A glutamate stands out at this site on an MmcQ/YjbR family DNA-binding protein from the Terrabacteria group, with hydrophobic and charged side chains from two helices of an 86-residue minibinder converging on it. The structures described here, and every gain, loss or neutral effect, were estimated by computation rather than measured.

Target sequence: MSDPATARRLAASLPEAEDQSEPESLAIRLRGKLFAWSYLERVDGTGPRVPQLDVLAVQCAHEEKEALISARPDAFFTTEHYRGYPAVLVRLAEIDDDELRTLLVAAWRMRATKTMARQYADELD

Starting binder sequence: SSPPRSKEQVEQLYDLLVRLLRNRLEELEAAGEATPKGIRKALKEFRHIASLLIRIFRKQGAAEEDIEWFRKNFDAVLEKIEAKLN

Co-folded model of the target and the binder:
């Protein structure tokens, strides 16, 4: 199983990653764009959204999102708010660090240029 | 402990992935983006998704013959599409 500290470390360790996380809210970017961030949820239905550190949002294509949710609904999910958004919600306690790293690398690649992806390919494999 | 992922569960995800690929190719065609470059990009994305599923199958104890069946059959689909681009 994984956890928020491990998720932050794995995401921030990727090449040129920009860690702008707060103690209670993860936010990791590449080229100024988020690829991993804390899921925000309204606790009382009408108040401000608050981070749920046990749940990480990870950038992904909609087909990847559907495949992951179908294969592992215990670990991967979406909400009505996220339904059309290219990110999957990940229950960190339900996946291991290797699975999480694989997802984070894929999210990183979506934000990377072709040159960056080529430059760092050996390190990321 | 959860039971190992069965052959039928692997086959169900194979069928899903093939359907998702077909839908993506239809979307590319409808958008006028079914060029060799557009299709090759989609094939790379689906090769990645297949690799994620294979890692999941192993973690969940699927039989290696079922994982190999998935890999070979999906690779064959991708190869047939790619061959038509040359």
């Amino acid at each position: 199983m994984s956890d928020p500290a491990t998720a932050r470390r794995l995401a921030a360790s990727l090449p040129e990653a920009e860690d702008q996380s707060e103690p209670e809210s993860l936010a990791i970017r590449l080229r100024g764009k988020l690829f991993a961030w804390s899921y925000l949820e309204r606790v009382d239905g009408t108040g401000p959204r608050v981070p749920q550190l046990d749940v990480l949002a990870v950038q992904c294509a909609h087909e990847e999102k559907e495949a992951l949710i179908s294969a592992r609904p215990d670990a991967f999910f979406t909400t009505e708010h996220y339904r059309g958004y290219p990110a999957v919600l990940v229950r960190l306690a339900e996946i291991d660090d290797d699975e999480l790293r694989t997802l984070l690398v894929a999210a990183w690649r979506m934000r990377a240029t072709k040159t960056m992806a080529r430059q760092y390919a050996d390190e990321l494999d | 402990s959860s039971p190992p992922r069965s052959k039928e569960q692997v086959e169900q995800l194979y069928d899903l992935l093939v359907r998702l690929l077909r839908n993506r190719l239809e979307e590319l065609e409808a958008a006028g983006e079914a060029t060799p470059k557009g299709i090759r990009k989609a094939l790379k994305e689906f090769r990645h998704i297949a690799s994620l599923l294979i890692r999941i199958f192993r973690k969940q104890g699927a039989a290696e013959e079922d994982i190999e069946w998935f890999r070979k059959n999906f690779d064959a689909v991708l190869e047939k599409i790619e061959a038509k681009l040359n």

That glutamate, Glu63, lay in a target helix that also presented Glu64, Glu66, Ala67, Ser70 and Ala71 to the binder. The binder's second helix reached further, to the target's loop residues Arg72 and Asp96 and to a helix bearing Asp98 and Thr102. Each trial applied one substitution to the best design so far, the incumbent, and was judged against it.

## Trial 1: L52F

The binder was modified through L52F, and its predicted affinity for the target rose. Leu52, on the second helix, had rested against the target's Glu64 and Thr102. Phenylalanine kept Thr102 and reached Leu68, Glu99 and Leu103, while the binder's His48 gained a hydrogen bond to target Glu64. The larger ring probably filled a partly hydrophobic recess between the target helices more completely. This variant became the incumbent.

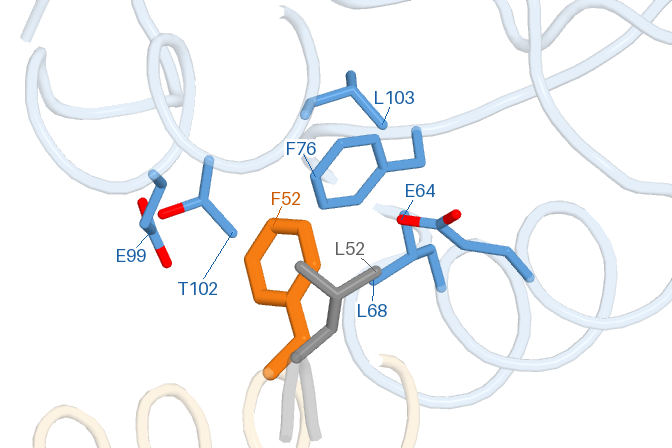
L52F, with the old side chain in gray, the new one in orange, and target residues including Leu68, Thr102 and Leu103 in blue. In every panel, a dashed line is a polar contact in that particular model; the text goes by what most predictions agree on, which may be fewer bonds.

## Trial 2: R55N

Once the binder acquired R55N, the complex was expected to be less stable. In the incumbent, Arg55 on the second helix formed a salt bridge with target Asp98 and a hydrogen bond to Thr102. Asparagine only grazed Asp98 and Glu99, although binder Phe52 picked up target Phe76. The lost bonds need not have been the cause, since asparagine is also a poor helix former. Arg55 was retained.

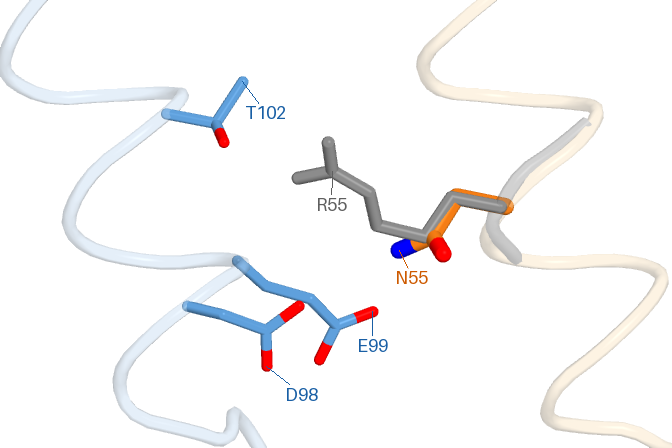
R55N beside target Asp98, Glu99 and Thr102.

## Trial 3: L16W

With L16W in place, predicted binding fell sharply. Leu16, on the first helix, had made only light contact with the target's Glu66, Ala67 and Ser70. The variant could not be placed reliably on the target, so its contacts were unknown. Light contact evidently did not guarantee room for a bulky indole, and leucine stayed.

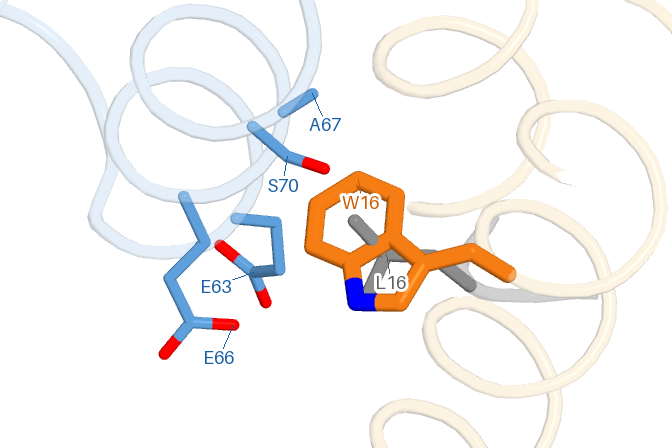
L16W with target Glu63, Glu66, Ala67 and Ser70.

## Trial 4: L53R

The substitution L53R greatly lowered the binder's computed affinity. Leu53, on the second helix, had sat against the methyl group of target Ala67, and no dependable binding geometry emerged with arginine. A long, charged side chain would probably be hard to accommodate over this small nonpolar surface, despite the glutamates nearby. The variant was discarded.

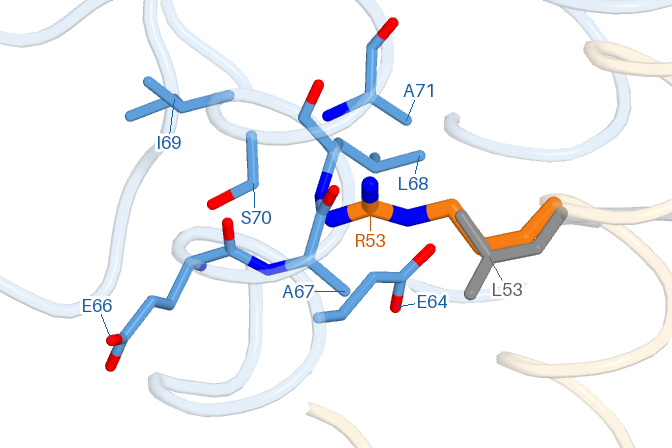
L53R laid onto the incumbent's pose, near target Ala67, Leu68 and Ala71.

## Trial 5: I49R

When the binder took on I49R, the complex was predicted to be far less stable. Ile49, a turn earlier on the same helix, had lain against target Glu63 and Glu64. Arginine might seem a natural partner for both, yet the variant's placement became uncertain. Isoleucine presumably covered the nonpolar stems of these glutamates, a snug fit that opposite charge could not replace. Ile49 was kept.

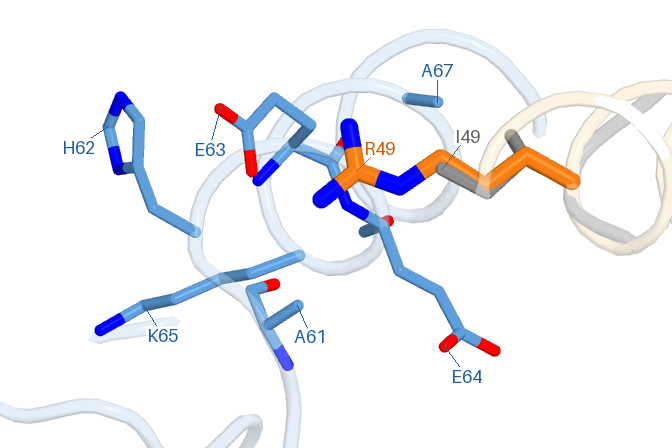
I49R superimposed on the incumbent's pose, with target Glu63, Glu64 and Ala67.

## Trial 6: E27S

With E27S in place, modelled binding stayed about level. Glu27, on the first helix, had held its negative charge close to target Glu63, whereas serine made no persistent contact. Removing the apparent repulsion brought no clear benefit, perhaps because water and the binder's neighbouring Arg24 already softened it. The incumbent was unchanged.

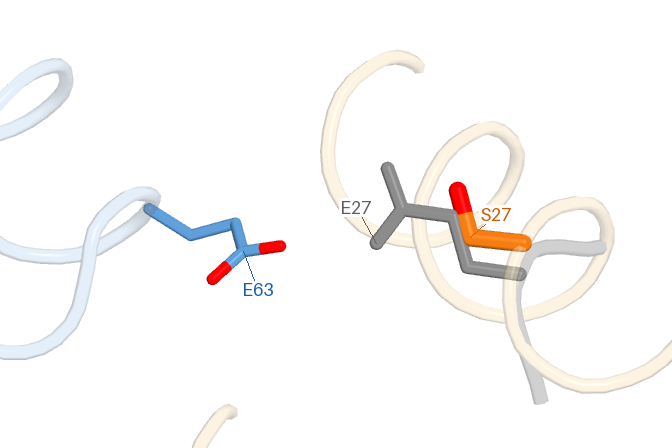
E27S opposite target Glu63.

## Trial 7: F46L

The binder was altered by F46L, and its predicted affinity dropped steeply. Phe46, on the second helix, had leaned on target Glu63, and the leucine variant gave no trustworthy model of the complex. Hydrophobicity alone was apparently insufficient. The broad ring may have been needed to cover the glutamate or to brace the binder's own helices, and it was retained.

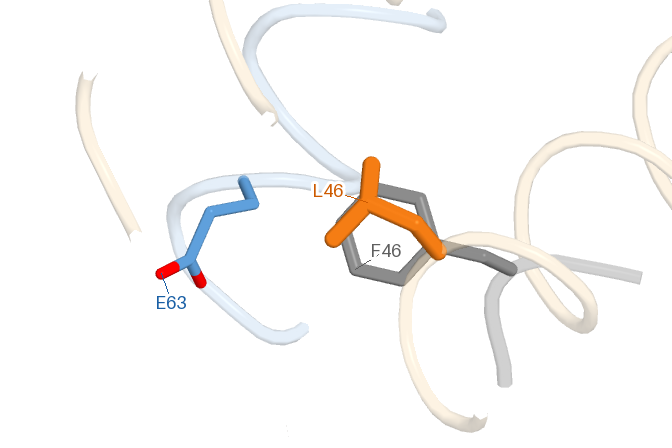
F46L next to target Glu63.

## Trial 8: Q60F

Given Q60F, the binder was expected to form a much less stable complex. Gln60, late in the second helix, had lain along target Arg72. Aromatic rings can stack on arginine, but this variant had no well-defined position on the target. The earlier contact did not explain so large a loss, though a rigid ring may have suited this polar edge poorly. Glutamine stayed.

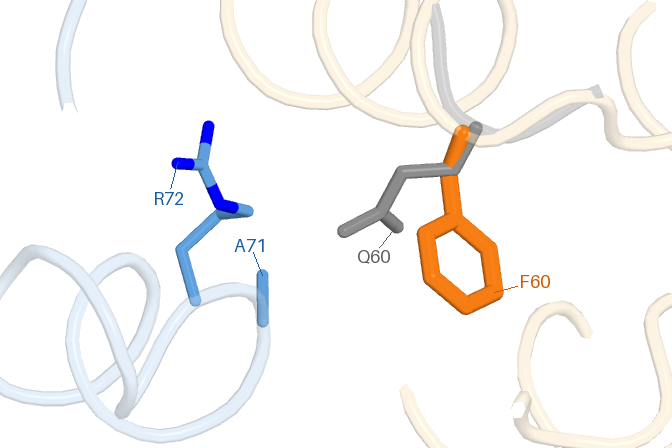
Q60F placed on the incumbent's pose, beside target Ala71 and Arg72.

## Trial 9: L53F

With L53F in place, computed binding fell markedly. Phenylalanine preserved the nonpolar character of the leucine that faced target Ala67, yet, as with arginine, the complex could not be modelled with any assurance. Together the two results suggested limited space, in which a larger side chain would hold the helices apart whatever its chemistry. Leu53 again remained.

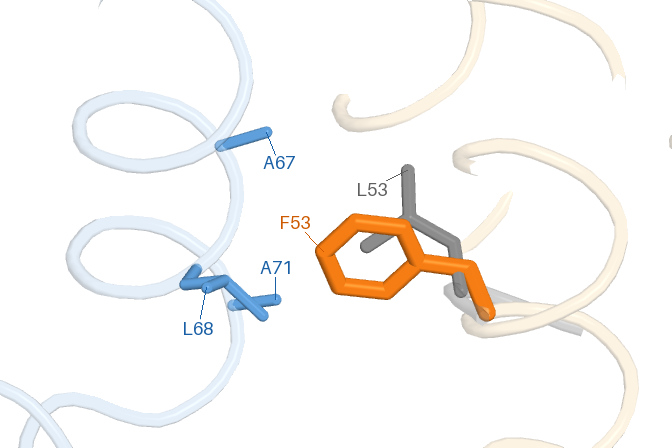
L53F with target Ala67, Leu68 and Ala71.

## Trial 10: E45L

Through E45L, the binder's predicted affinity increased. Glu45, on the second helix, had made no lasting contact with the target. Leucine settled against Ala61 in a target loop, and binder His48 now also packed against target Glu64. The gain plausibly came from extending the nonpolar interface, from removing a negative charge near an acidic surface, or from both. The new incumbent carried L52F and E45L.

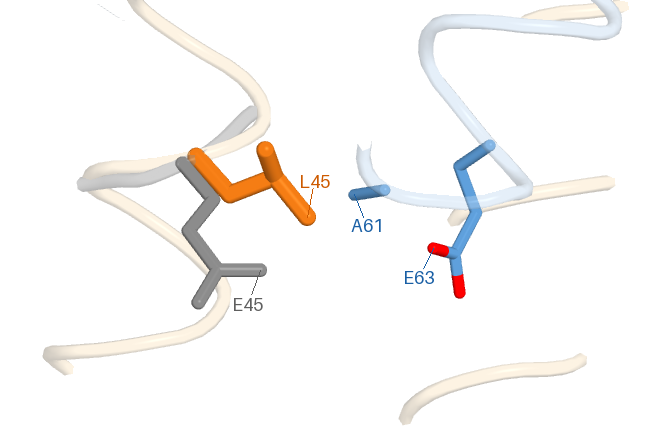
E45L near target Ala61 and Glu63.

## Trial 11: R55Y

After the binder acquired R55Y, the complex was estimated to be about as stable as before. In the current incumbent, Arg55 touched and hydrogen-bonded to target Thr102. Tyrosine instead formed hydrogen bonds to Asp96 and Asp98 and lay against both of them and Glu99. These exposed interactions may have been worth little more than the ones with water that they replaced. Arginine was kept.

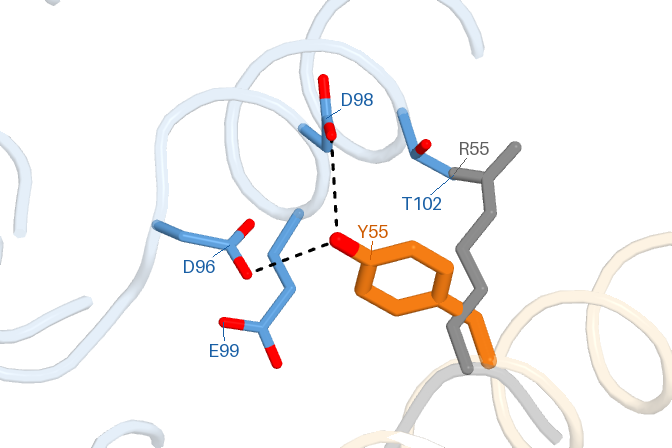
R55Y among target Asp96, Asp98, Glu99 and Thr102.

## Trial 12: L20R

With L20R in place, predicted binding declined. Leu20, on the first helix, had spanned target Glu63 and Glu66. Arginine kept contact with Glu66 and formed a salt bridge to it, but no longer covered Glu63. As at binder position 49, nonpolar packing against the glutamates appeared to be worth more than a complementary charge. The substitution was not adopted.

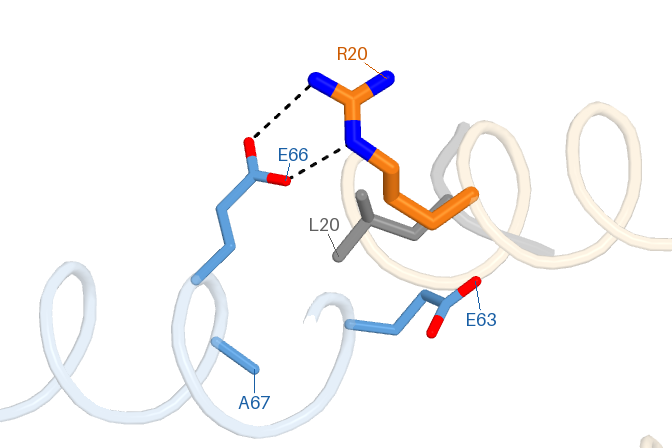
L20R facing target Glu63, Glu66 and Ala67.

## Trial 13: K59R

The binder was changed by K59R, and its computed affinity held roughly steady. Lys59, on the second helix, had formed salt bridges with target Asp96, Asp98 and Glu99. Arginine paired only with Asp96 and came near the like charge of target Arg72. Either cation seemed adequate for this acidic patch, despite the less attractive contacts of arginine. Lysine remained.

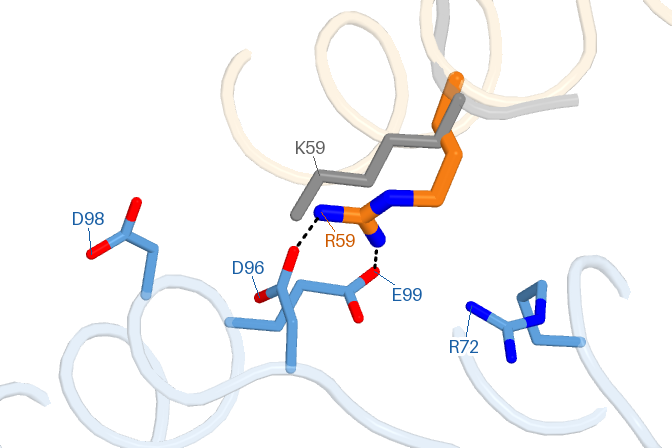
K59R with target Arg72, Asp96, Asp98 and Glu99.

## Trial 14: H48Y

With the binder carrying H48Y, the complex was predicted to be essentially as stable as before. His48, on the second helix, had hydrogen-bonded to target Glu64 and rested on Glu64 and Ala106. Tyrosine reproduced these interactions and also touched Thr102. Both polar aromatic side chains appeared able to do the same job, and histidine was left in place.

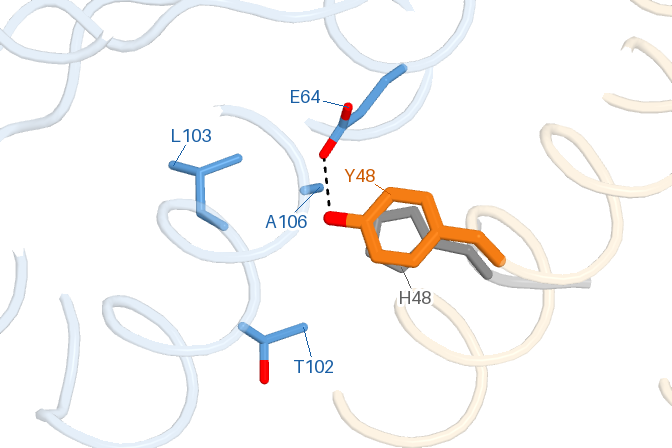
H48Y alongside target Glu64, Thr102, Leu103 and Ala106.

## Trial 15: I56F

With I56F in place, modelled binding weakened. Ile56, on the second helix, had fitted against target Ala71 and Arg72. Phenylalanine kept Arg72 and reached Leu68, Phe76 and Glu99, but left Ala71, and binder His48 lost its packing against target Glu64. The ring may have shifted the helix, so that a wider reach came with a poorer overall fit. Isoleucine was retained.

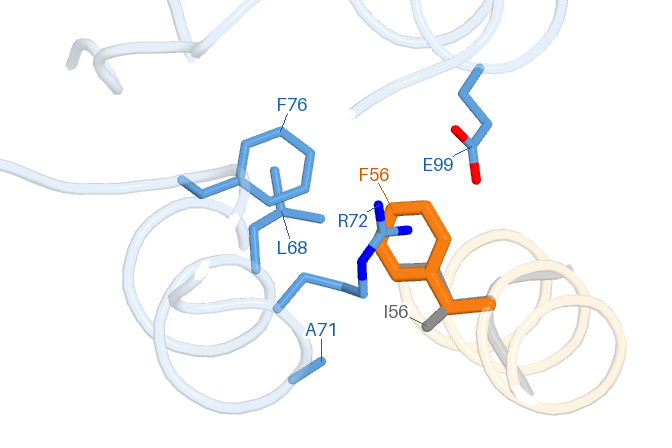
I56F amid target Leu68, Ala71, Arg72, Phe76 and Glu99.

## Trial 16: R55A

The binder was trimmed by R55A, and its predicted affinity barely moved. Alanine gave up the arginine's hydrogen bond and packing with target Thr102 and made no regular contact of its own. Those interactions therefore seemed dispensable. The earlier loss with asparagine may have reflected its low helix propensity, although that trial preceded E45L. The incumbent stood.

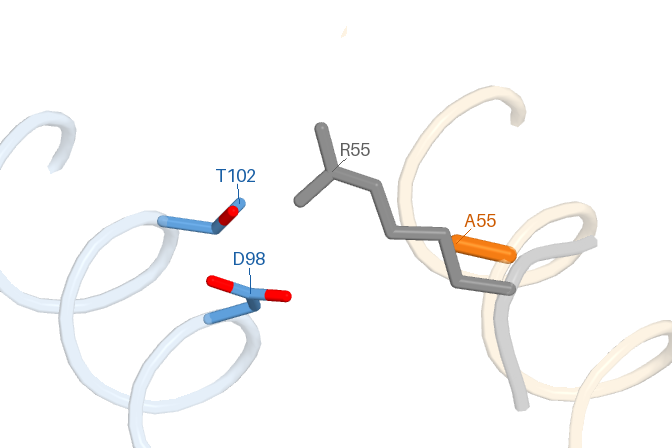
R55A near target Asp98 and Thr102.

## Trial 17: L13V

On acquiring L13V, the binder was expected to form a complex of similar stability. Leu13, on the first helix, had covered target Ser70 and Ala71, while valine reached only Ala71. Binder Ile56 lost contact with that alanine, but binder Gln60 gained a hydrogen bond to its backbone and packed against target Arg72. These small rearrangements may have cancelled out, and leucine was kept.

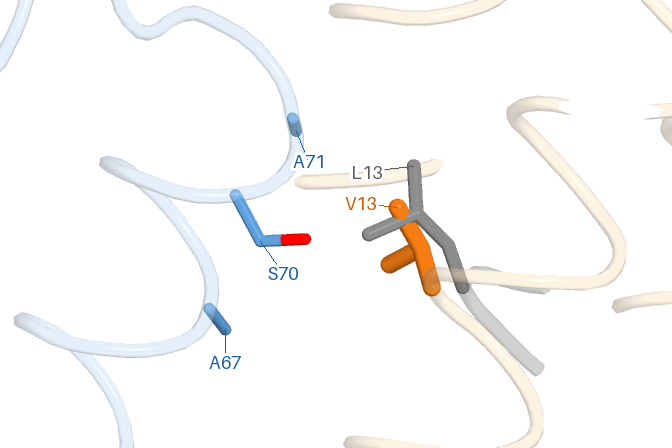
L13V with target Ala67, Ser70 and Ala71.

## Trial 18: L53V

With L53V in place, predicted binding stayed about the same. Valine merely brushed target Ala67, on which leucine had rested, and binder Gln60 again gained the backbone hydrogen bond to target Ala71 and contact with Arg72. Position 53 thus tolerated a smaller side chain where larger ones had fared badly, consistent with a tight space. The substitution was not carried forward.

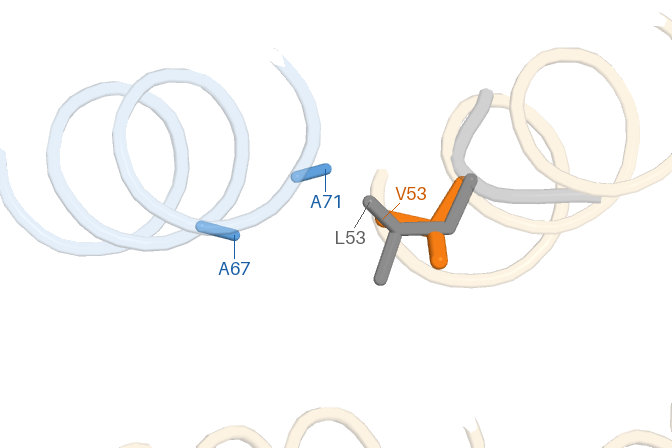
L53V opposite target Ala67 and Ala71.

## The resulting design and its interface

The best design overall carried E45L and L52F. It was predicted to bind far better than the starting binder, with a confidently modelled interface.

Final binder sequence: SSPPRSKEQVEQLYDLLVRLLRNRLEELEAAGEATPKGIRKALKLFRHIASFLIRIFRKQGAAEEDIEWFRKNFDAVLEKIEAKLN

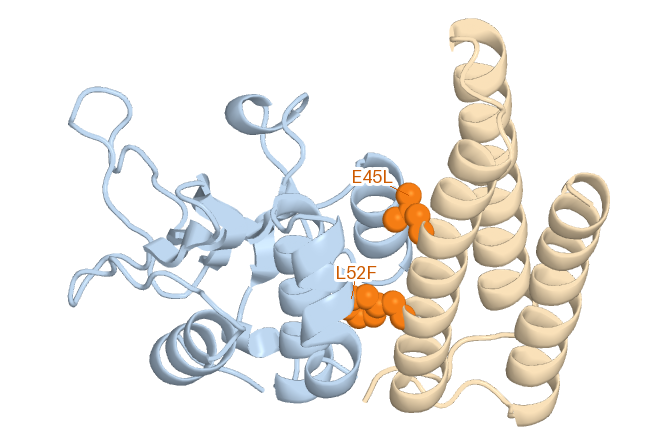
The whole final complex, with the target in pale blue, the binder in pale orange, and the substituted side chains Leu45 and Phe52 as orange spheres.

For this acidic target, the predictions favored closely fitted nonpolar side chains at the center of the interface. Binder Leu20, Phe46 and Ile49 covered target Glu63 and its neighbouring glutamates, with the ring preferred to leucine at position 46. Phenylalanine suited position 52, facing target Leu68 and Leu103, and leucine suited position 45, beside target Ala61. Along the target's Ala67 to Ala71 stretch, moderate aliphatic side chains were favored: leucine at binder position 16, isoleucine at 56, and leucine or valine at 13 and 53.

The polar margins were more permissive. Histidine or tyrosine served at binder position 48, lysine or arginine at 59, glutamate or serine at 27, and arginine, tyrosine or alanine at 55. The predictions argued against arginine at 20, 49 or 53, tryptophan at 16, phenylalanine at 53, 56 or 60, and asparagine at 55.